Client: My target is a bacterial phosphoenolpyruvate--glycerone phosphotransferase: MAFVGIVLISHSSHIAEGTKELIRQVMKEVPIETAGGTDEGEIGTSIEKINAAIEQANQGEGVLLFYDIGSAKMNAEMAIEITGRDDLKLIEAPIVEGSYVAAVEAGMEKNLDEVYQSVTRSFGKKQ

My starting design is a 65-residue minibinder: PSKEEEKARFLRLFDEEYGKTLRQYEKAKAKGDGPENREIMKFLLKILDDADNALEMYFKAIDAQ

The predicted pose of the binder on its target:
């Protein structure tokens, strides 16, 4: 059984890992990988950690990426653009609440677009 | 999209995200030099530095293609 994967990108390794731990209280099976902090463990982001997390989270159903602060968005967009894959989506939703909803929806075996739309509907700006 | 269009899009992303963080930094600076505010400014400088590094890495990657 394969699920949509989730990558949690944060300037803090503790934010990324804590969010995963929180979701694991209710969702055990959906792949959730973290990319927090620099390679040295400092506040910041790492494109190498993001790329590794994407590969580890991928089960063939696509991957949703969440981020905390704007420069993490830059690294996430770079990862998507440079790989050229069309099964990666960056979500504009709060990293904790959004990824929790995404994990629940993915665990219901929804596909990438369905999970993306559910999260965006819940946390997106009204049009 | 052409390589030029991709670069232009990423520069707009950089300008937007860097600008938001810089405005937060300037706002904190205007509030003065208290110890809590000093930590906020220090954090924001790290975020600005991370954005600069991301831009540098992006251009290295896209130009290598």
């Amino acid at each position: 059984m394969a699920f949509v994967g989730i990558v949690l990108i944060s300037h803090s390794s503790h934010i990324a890992e804590g969010t995963k731990e929180l979701i694991r209280q209710v969702m055990k099976e959906v792949p959730i990988e973290t990319a927090g902090g620099t390679d040295e463990g400092e506040i910041g982001t790492s494109i190498e950690k993001i790329n590794a997390a994407i590969e580890q989270a991928n089960q063939g159903e696509g991957v949703l990426l969440f981020y905390d602060i704007g420069s993490a968005k830059m690294n996430a967009e770079m990862a998507i653009e440079i790989t050229g894959r069309d099964d990666l989506k960056l979500i504009e939703a709060p990293i904790v609440e959004g990824s929790y909803v995404a994990a629940v929806e993915a665990g219901m075996e929804k596909n990438l677009d369905e999970v993306y739309q559910s999260v965006t509907r819940s946390f997106g700006k009204k049009q | 999209p052409s390589k030029e269009e991709e670069k232009a899009r990423f520069l707009r992303l950089f300008d937007e995200e860097y600008g938001k963080t810089l405005r937060q930094y300037e706002k904190a600076k205007a509030k003065g030099d208290g110890p809590e505010n000093r930590e906020i400014m220090k954090f924001l400088l790290k975020i600005l530095d991370d954005a600069d590094n991301a831009l540098e890495m992006y251009f290295k990657a896209i130009d290598a293609q």

Where does it sit?

Consultant: Its two helices lie against a helical stretch of the target, where M74, M78 and I82 offer a greasy surface bordered by charged K73, E77 and E81. Target S71 and loop residues H11 and I43 extend the site. All structures here, and all verdicts on binding, are computed rather than measured.

Client: Binder E17 touches target G70, while Y58 rests on M78 and hydrogen-bonds to E81. Would E17D with Y58L tighten or loosen the grip?

Consultant: Loosen it, by prediction, so the start remains the running best. The candidate has no reliable placement. Shorter side chains may fail to reach their partners, but neither change can be singled out.

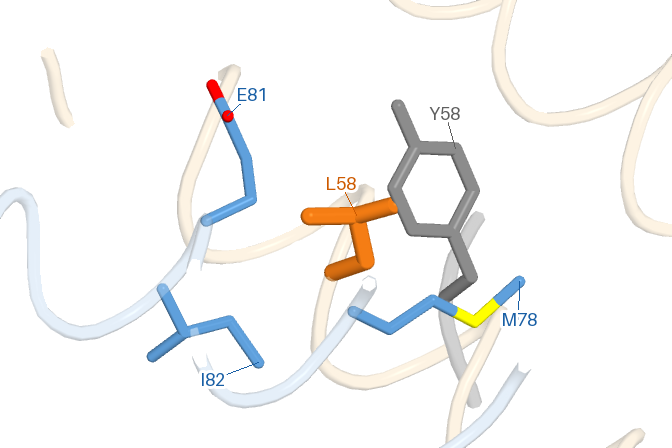
Y58L near target M78, E81 and I82, with the old side chain gray, the new one orange and target residues blue. Throughout, dashed lines are the polar contacts of just the one model drawn; the description keeps to bonds found in a majority of the models.

Client: A51 grazes target S71 and M74, and A61 meets I82. Does A51W with A61Y strengthen the hold?

Consultant: No, predicted binding gets weaker, with no dependable pose. Two large rings replacing methyl groups may crowd the interface.

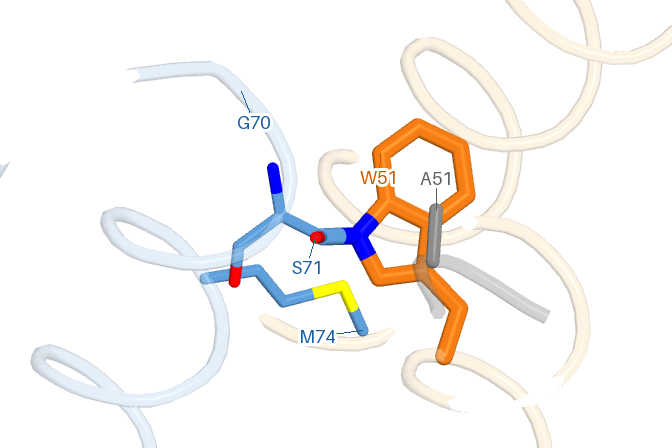
A51W beside target G70, S71 and M74.

Client: A54 touches target M74, and Y58 contacts M78 and E81. How does A54L with Y58F compare with the running best?

Consultant: It probably underperforms. Its placement is uncertain, so contacts cannot tell us whether leucine's shape or the missing hydroxyl matters.

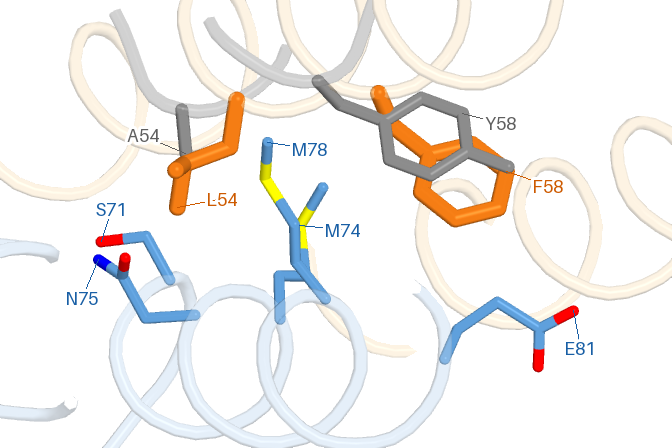
A54L and Y58F with target S71, M74, N75, M78 and E81.

Client: F14 lies against target M74, and I47 against H11 and I69. Would F14Y with I47E tighten or loosen the grip?

Consultant: Tighten it, in the model, making this the running best. Y14 stays on M74, while E47 hydrogen-bonds to target H11 and to both the side chain and backbone of S71. Satisfying those polar groups plausibly helps, although the changes come together and nearby contacts also shift.

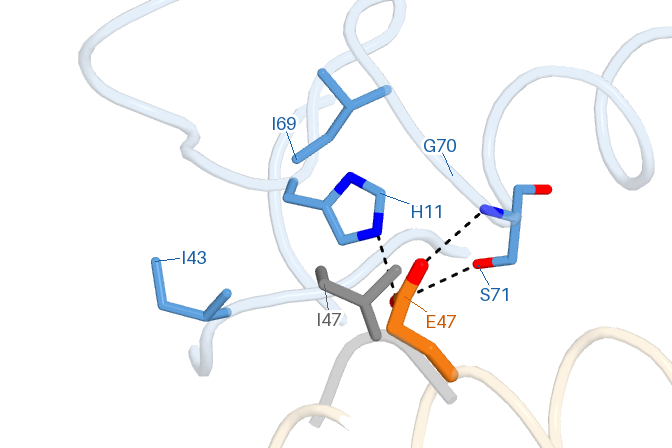
I47E among target H11, I43, I69, G70 and S71.

Client: I62 only brushes target E81. Does I62V strengthen the hold?

Consultant: No, predicted binding stays roughly where it was, and I62 is kept. Valine settles against E81, apparently too peripheral a contact to matter.

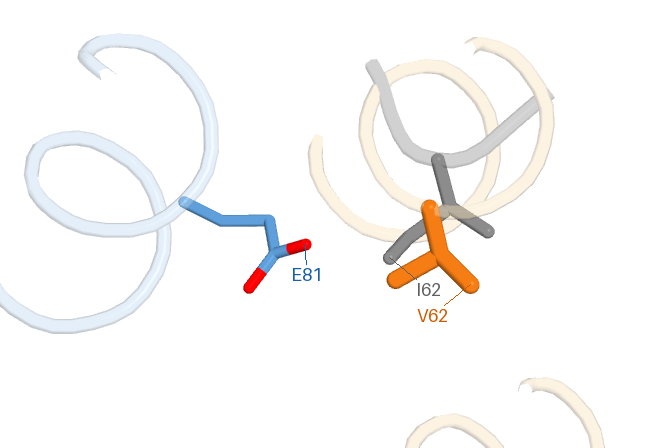
I62V next to target E81.

Client: L13 nestles against target K73, M74 and E77, and binder F43 against target H11 and I43. How does L13K with F43E compare?

Consultant: It probably underperforms the running best by far, with no convincing pose. Both changes put charge where hydrophobic side chains were packed, and either could be costly.

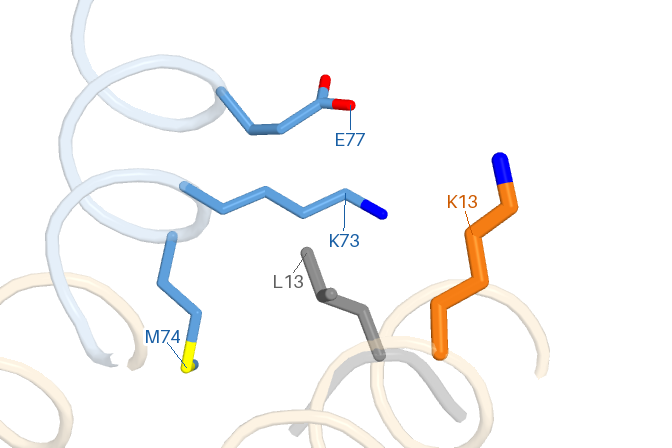
L13K laid onto the earlier pose, with target K73, M74 and E77.

Client: R9 forms a salt bridge with target E77. Would R9E tighten or loosen the grip?

Consultant: Loosen it, the prediction says. E9 finds no lasting contact, presumably because reversing the charge turns attraction to E77 into repulsion.

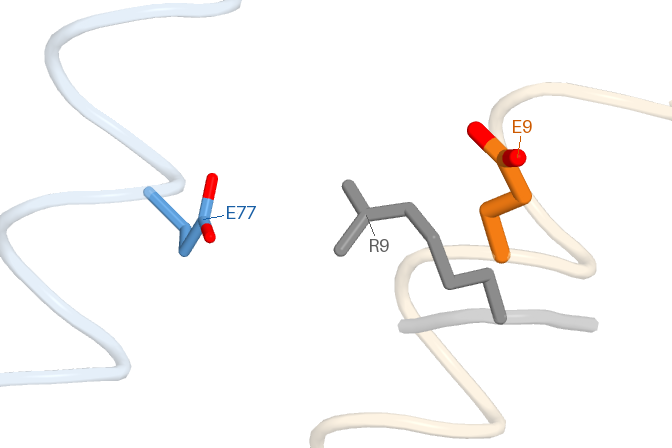
R9E near target E77.

Client: A51 now touches target M74, and M57 lies on M78. Does A51N with M57Y strengthen the hold?

Consultant: No, binding is expected to get much weaker, and no trustworthy pose emerges. A polar amide or a rigid ring may suit these methionines poorly.

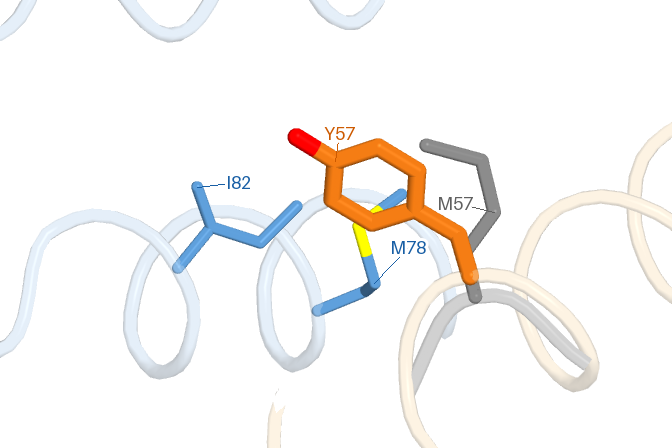
M57Y laid onto the earlier pose, with target M78 and I82.

Client: Binder F43 covers target H11 and I43. How does F43K alone compare with the running best?

Consultant: It probably falls far behind, without a settled placement. This single change suggests that the loop residues need a broad hydrophobic face, which lysine lacks.

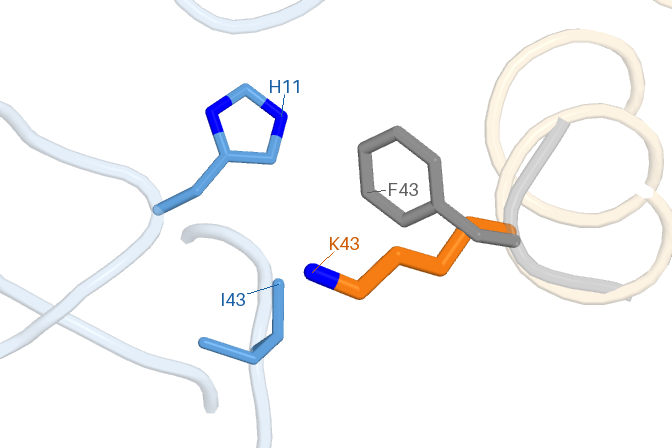
F43K laid onto the earlier pose, with target H11 and I43.

Client: L13 contacts target K73, M74 and E77. Would L13M tighten or loosen the grip?

Consultant: Neither, likely, so L13 stays. Modelled methionine reaches the same residues, suggesting that a similarly sized hydrophobic chain can do the job.

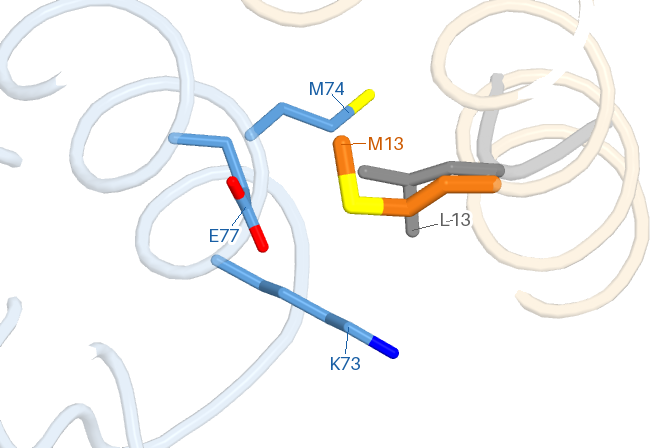
L13M against target K73, M74 and E77.

Client: Binder F43 rests on target H11 and I43, and E47 hydrogen-bonds to H11 and S71. Does F43E with E47T strengthen the hold?

Consultant: No, computed binding gets far weaker, and the pose is unresolved. The ring is gone and threonine may be too short for glutamate's bonds, but their shares are unknown.

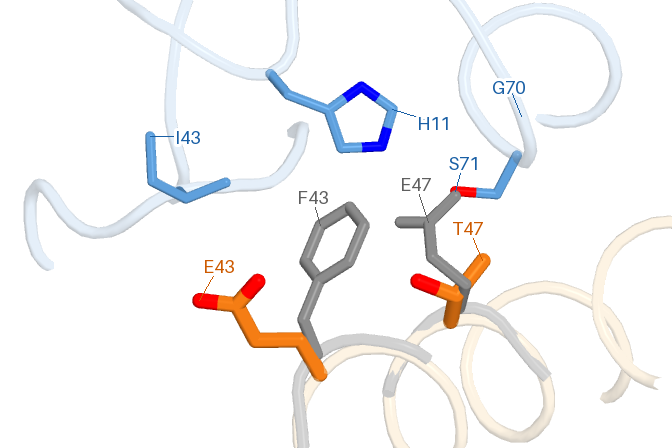
E47T and F43E laid onto the earlier pose, with target H11, I43, G70 and S71.

Client: A54 touches only target M74. How does A54I compare with the running best?

Consultant: It probably outperforms it by a wide margin, and is carried forward. I54 reaches target S71, M74, N75 and M78, apparently filling space that alanine leaves empty. Binder Y58 gains contact with I82 and a hydrogen bond to E81, though R9 loses its salt bridge. Isoleucine may fit better than leucine, but the leucine candidate also differs elsewhere.

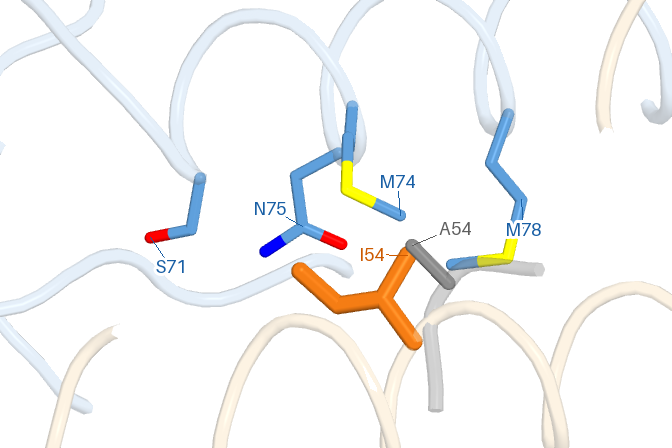
A54I among target S71, M74, N75 and M78.

Client: F10 spans target M74, E77 and M78, and Q65 hydrogen-bonds to the backbone of I82. Would F10T with Q65L tighten or loosen the grip?

Consultant: Loosen it greatly, by prediction. T10 retains only M78, L65 has no stable partner, and binder L13 slips off target K73 and M74. Losing the ring may unsettle neighboring packing, though the lost hydrogen bond could contribute.

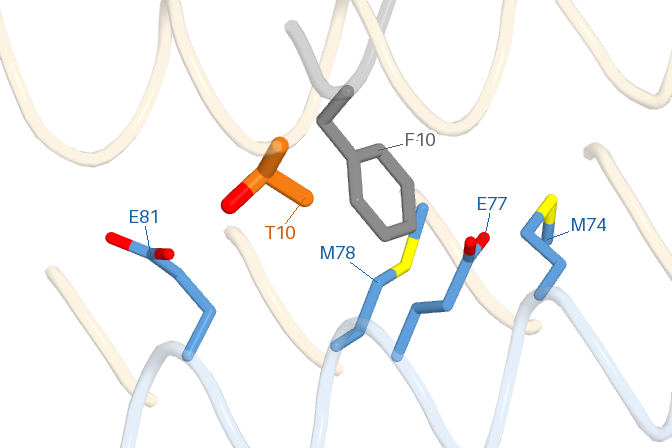
F10T with target M74, E77, M78 and E81.

Client: L13 meets target K73, M74 and E77, and binder F43 meets target H11 and I43. Does L13Q with F43W strengthen the hold?

Consultant: No, predicted binding gets far weaker. Q13 loses K73, while W43 keeps both partners. That hardly explains so large a drop; glutamine's polarity or tryptophan's bulk might.

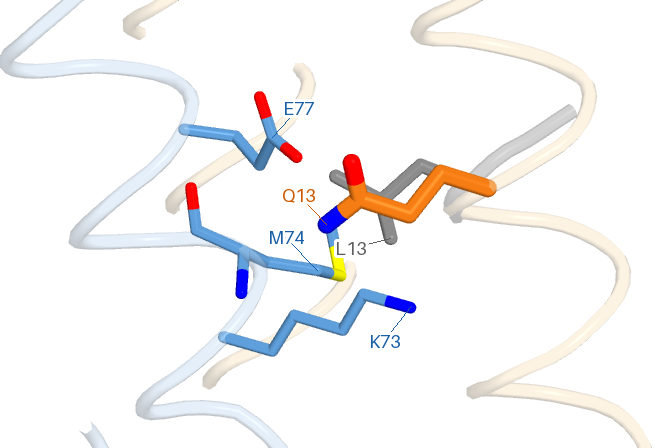
L13Q beside target K73, M74 and E77.

Client: Y58 lies across target M78, E81 and I82, hydrogen-bonding to E81, while I62 skims I82. How does Y58F with I62V compare?

Consultant: It probably matches the running best, so neither change is kept. F58 preserves the packing and V62 still skims I82, suggesting the ring matters more than its hydroxyl. Binder R9 and E17 also gain salt bridges, which may offset the hydrogen bonds lost at positions 58 and 65.

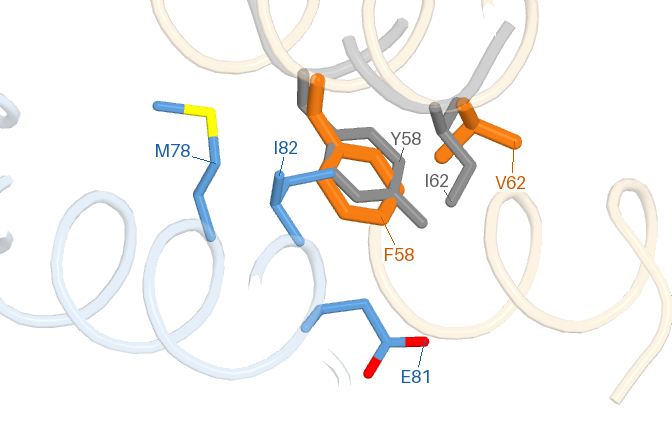
Y58F and I62V with target M78, E81 and I82.

Client: E6 sits near the likewise negative target E81, and Y14 touches M74. Would E6R with Y14K tighten or loosen the grip?

Consultant: Tighten it, as modelled, and this becomes the running best. R6 forms a salt bridge with E81 and hydrogen-bonds to its backbone. K14 still touches M74, and binder E17 gains a salt bridge with target K73. Replacing repulsion with attraction is a plausible reason, though Y14K may share the credit.

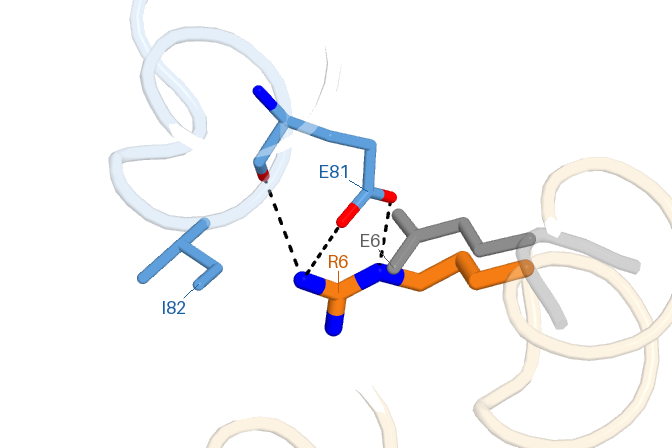
E6R near target E81 and I82.

Client: I54 now presses against target M74, N75 and M78. Does I54V strengthen the hold?

Consultant: No, predicted binding gets weaker. Valine keeps those partners but, being one carbon smaller, probably fills the space less snugly. Binder K20 also comes near the like charge of target K73.

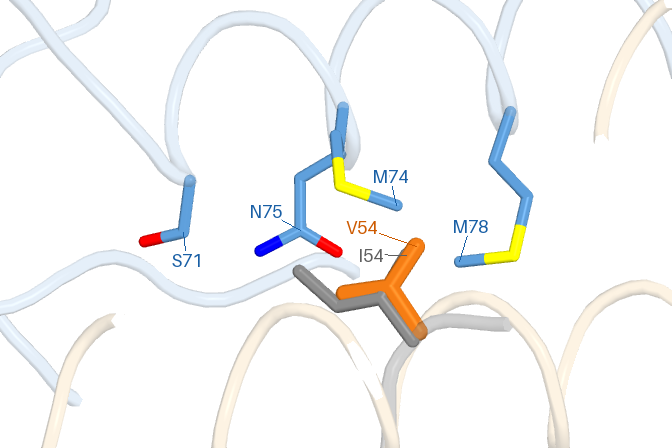
I54V among target S71, M74, N75 and M78.

Client: L55 makes glancing contact with target M74. How does L55I compare with the running best?

Consultant: It probably underperforms, so L55 stays. Isoleucine touches M74 just as lightly, and the contacts do not explain the loss.

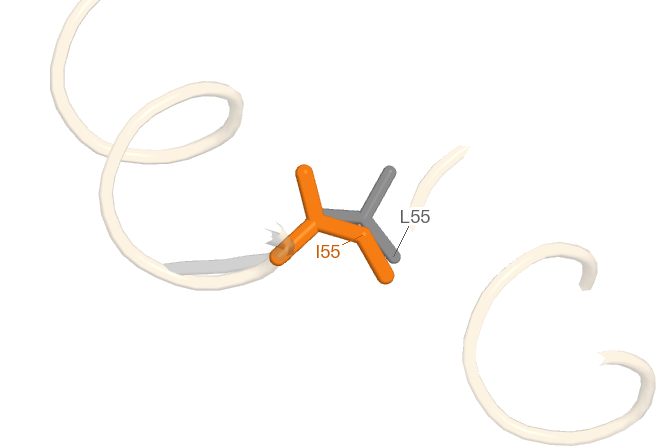
L55I, with no target residue close enough to be drawn.

Client: Which design comes out best overall?

Consultant: The one carrying E6R, F14K (by way of tyrosine), I47E and A54I. It is predicted to bind far better than the start, with a confidently modelled interface.

Its sequence is: PSKEERKARFLRLKDEEYGKTLRQYEKAKAKGDGPENREIMKFLLKELDDADNILEMYFKAIDAQ

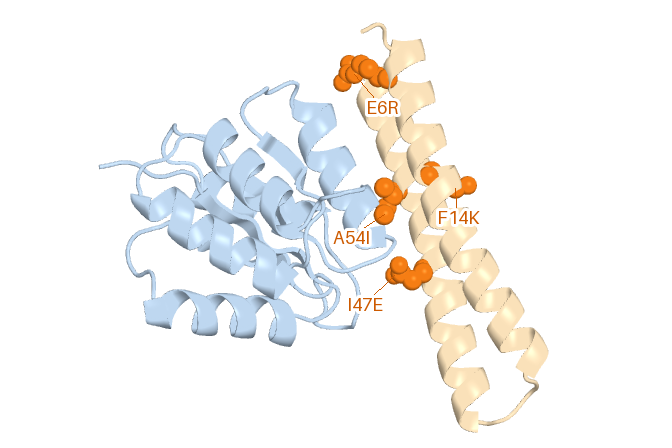
The whole final complex, with the target pale blue, the binder pale orange and side chains that differ from the start as orange spheres.

Client: What does this target want from a binder?

Consultant: The predictions favor close hydrophobic packing over target M74, M78 and I82. On the binder, that means phenylalanine at 10, leucine or methionine at 13, methionine at 57, an aromatic ring at 58 and, most clearly, isoleucine at 54. At the loop end, they favor binder F43 against target H11 and I43, with E47 hydrogen-bonding to H11 and S71. Around the rim, they favor complementary charges: binder R6, R9 and E17 near target E81, E77 and K73, respectively.

They disfavor charge at binder position 43, glutamate at 9, valine in place of isoleucine at 54, and isoleucine at 55. With less certainty, since the evidence comes from paired changes, they also argue against polar side chains at 10 and 13 and against enlarging the alanines at 51 and 61.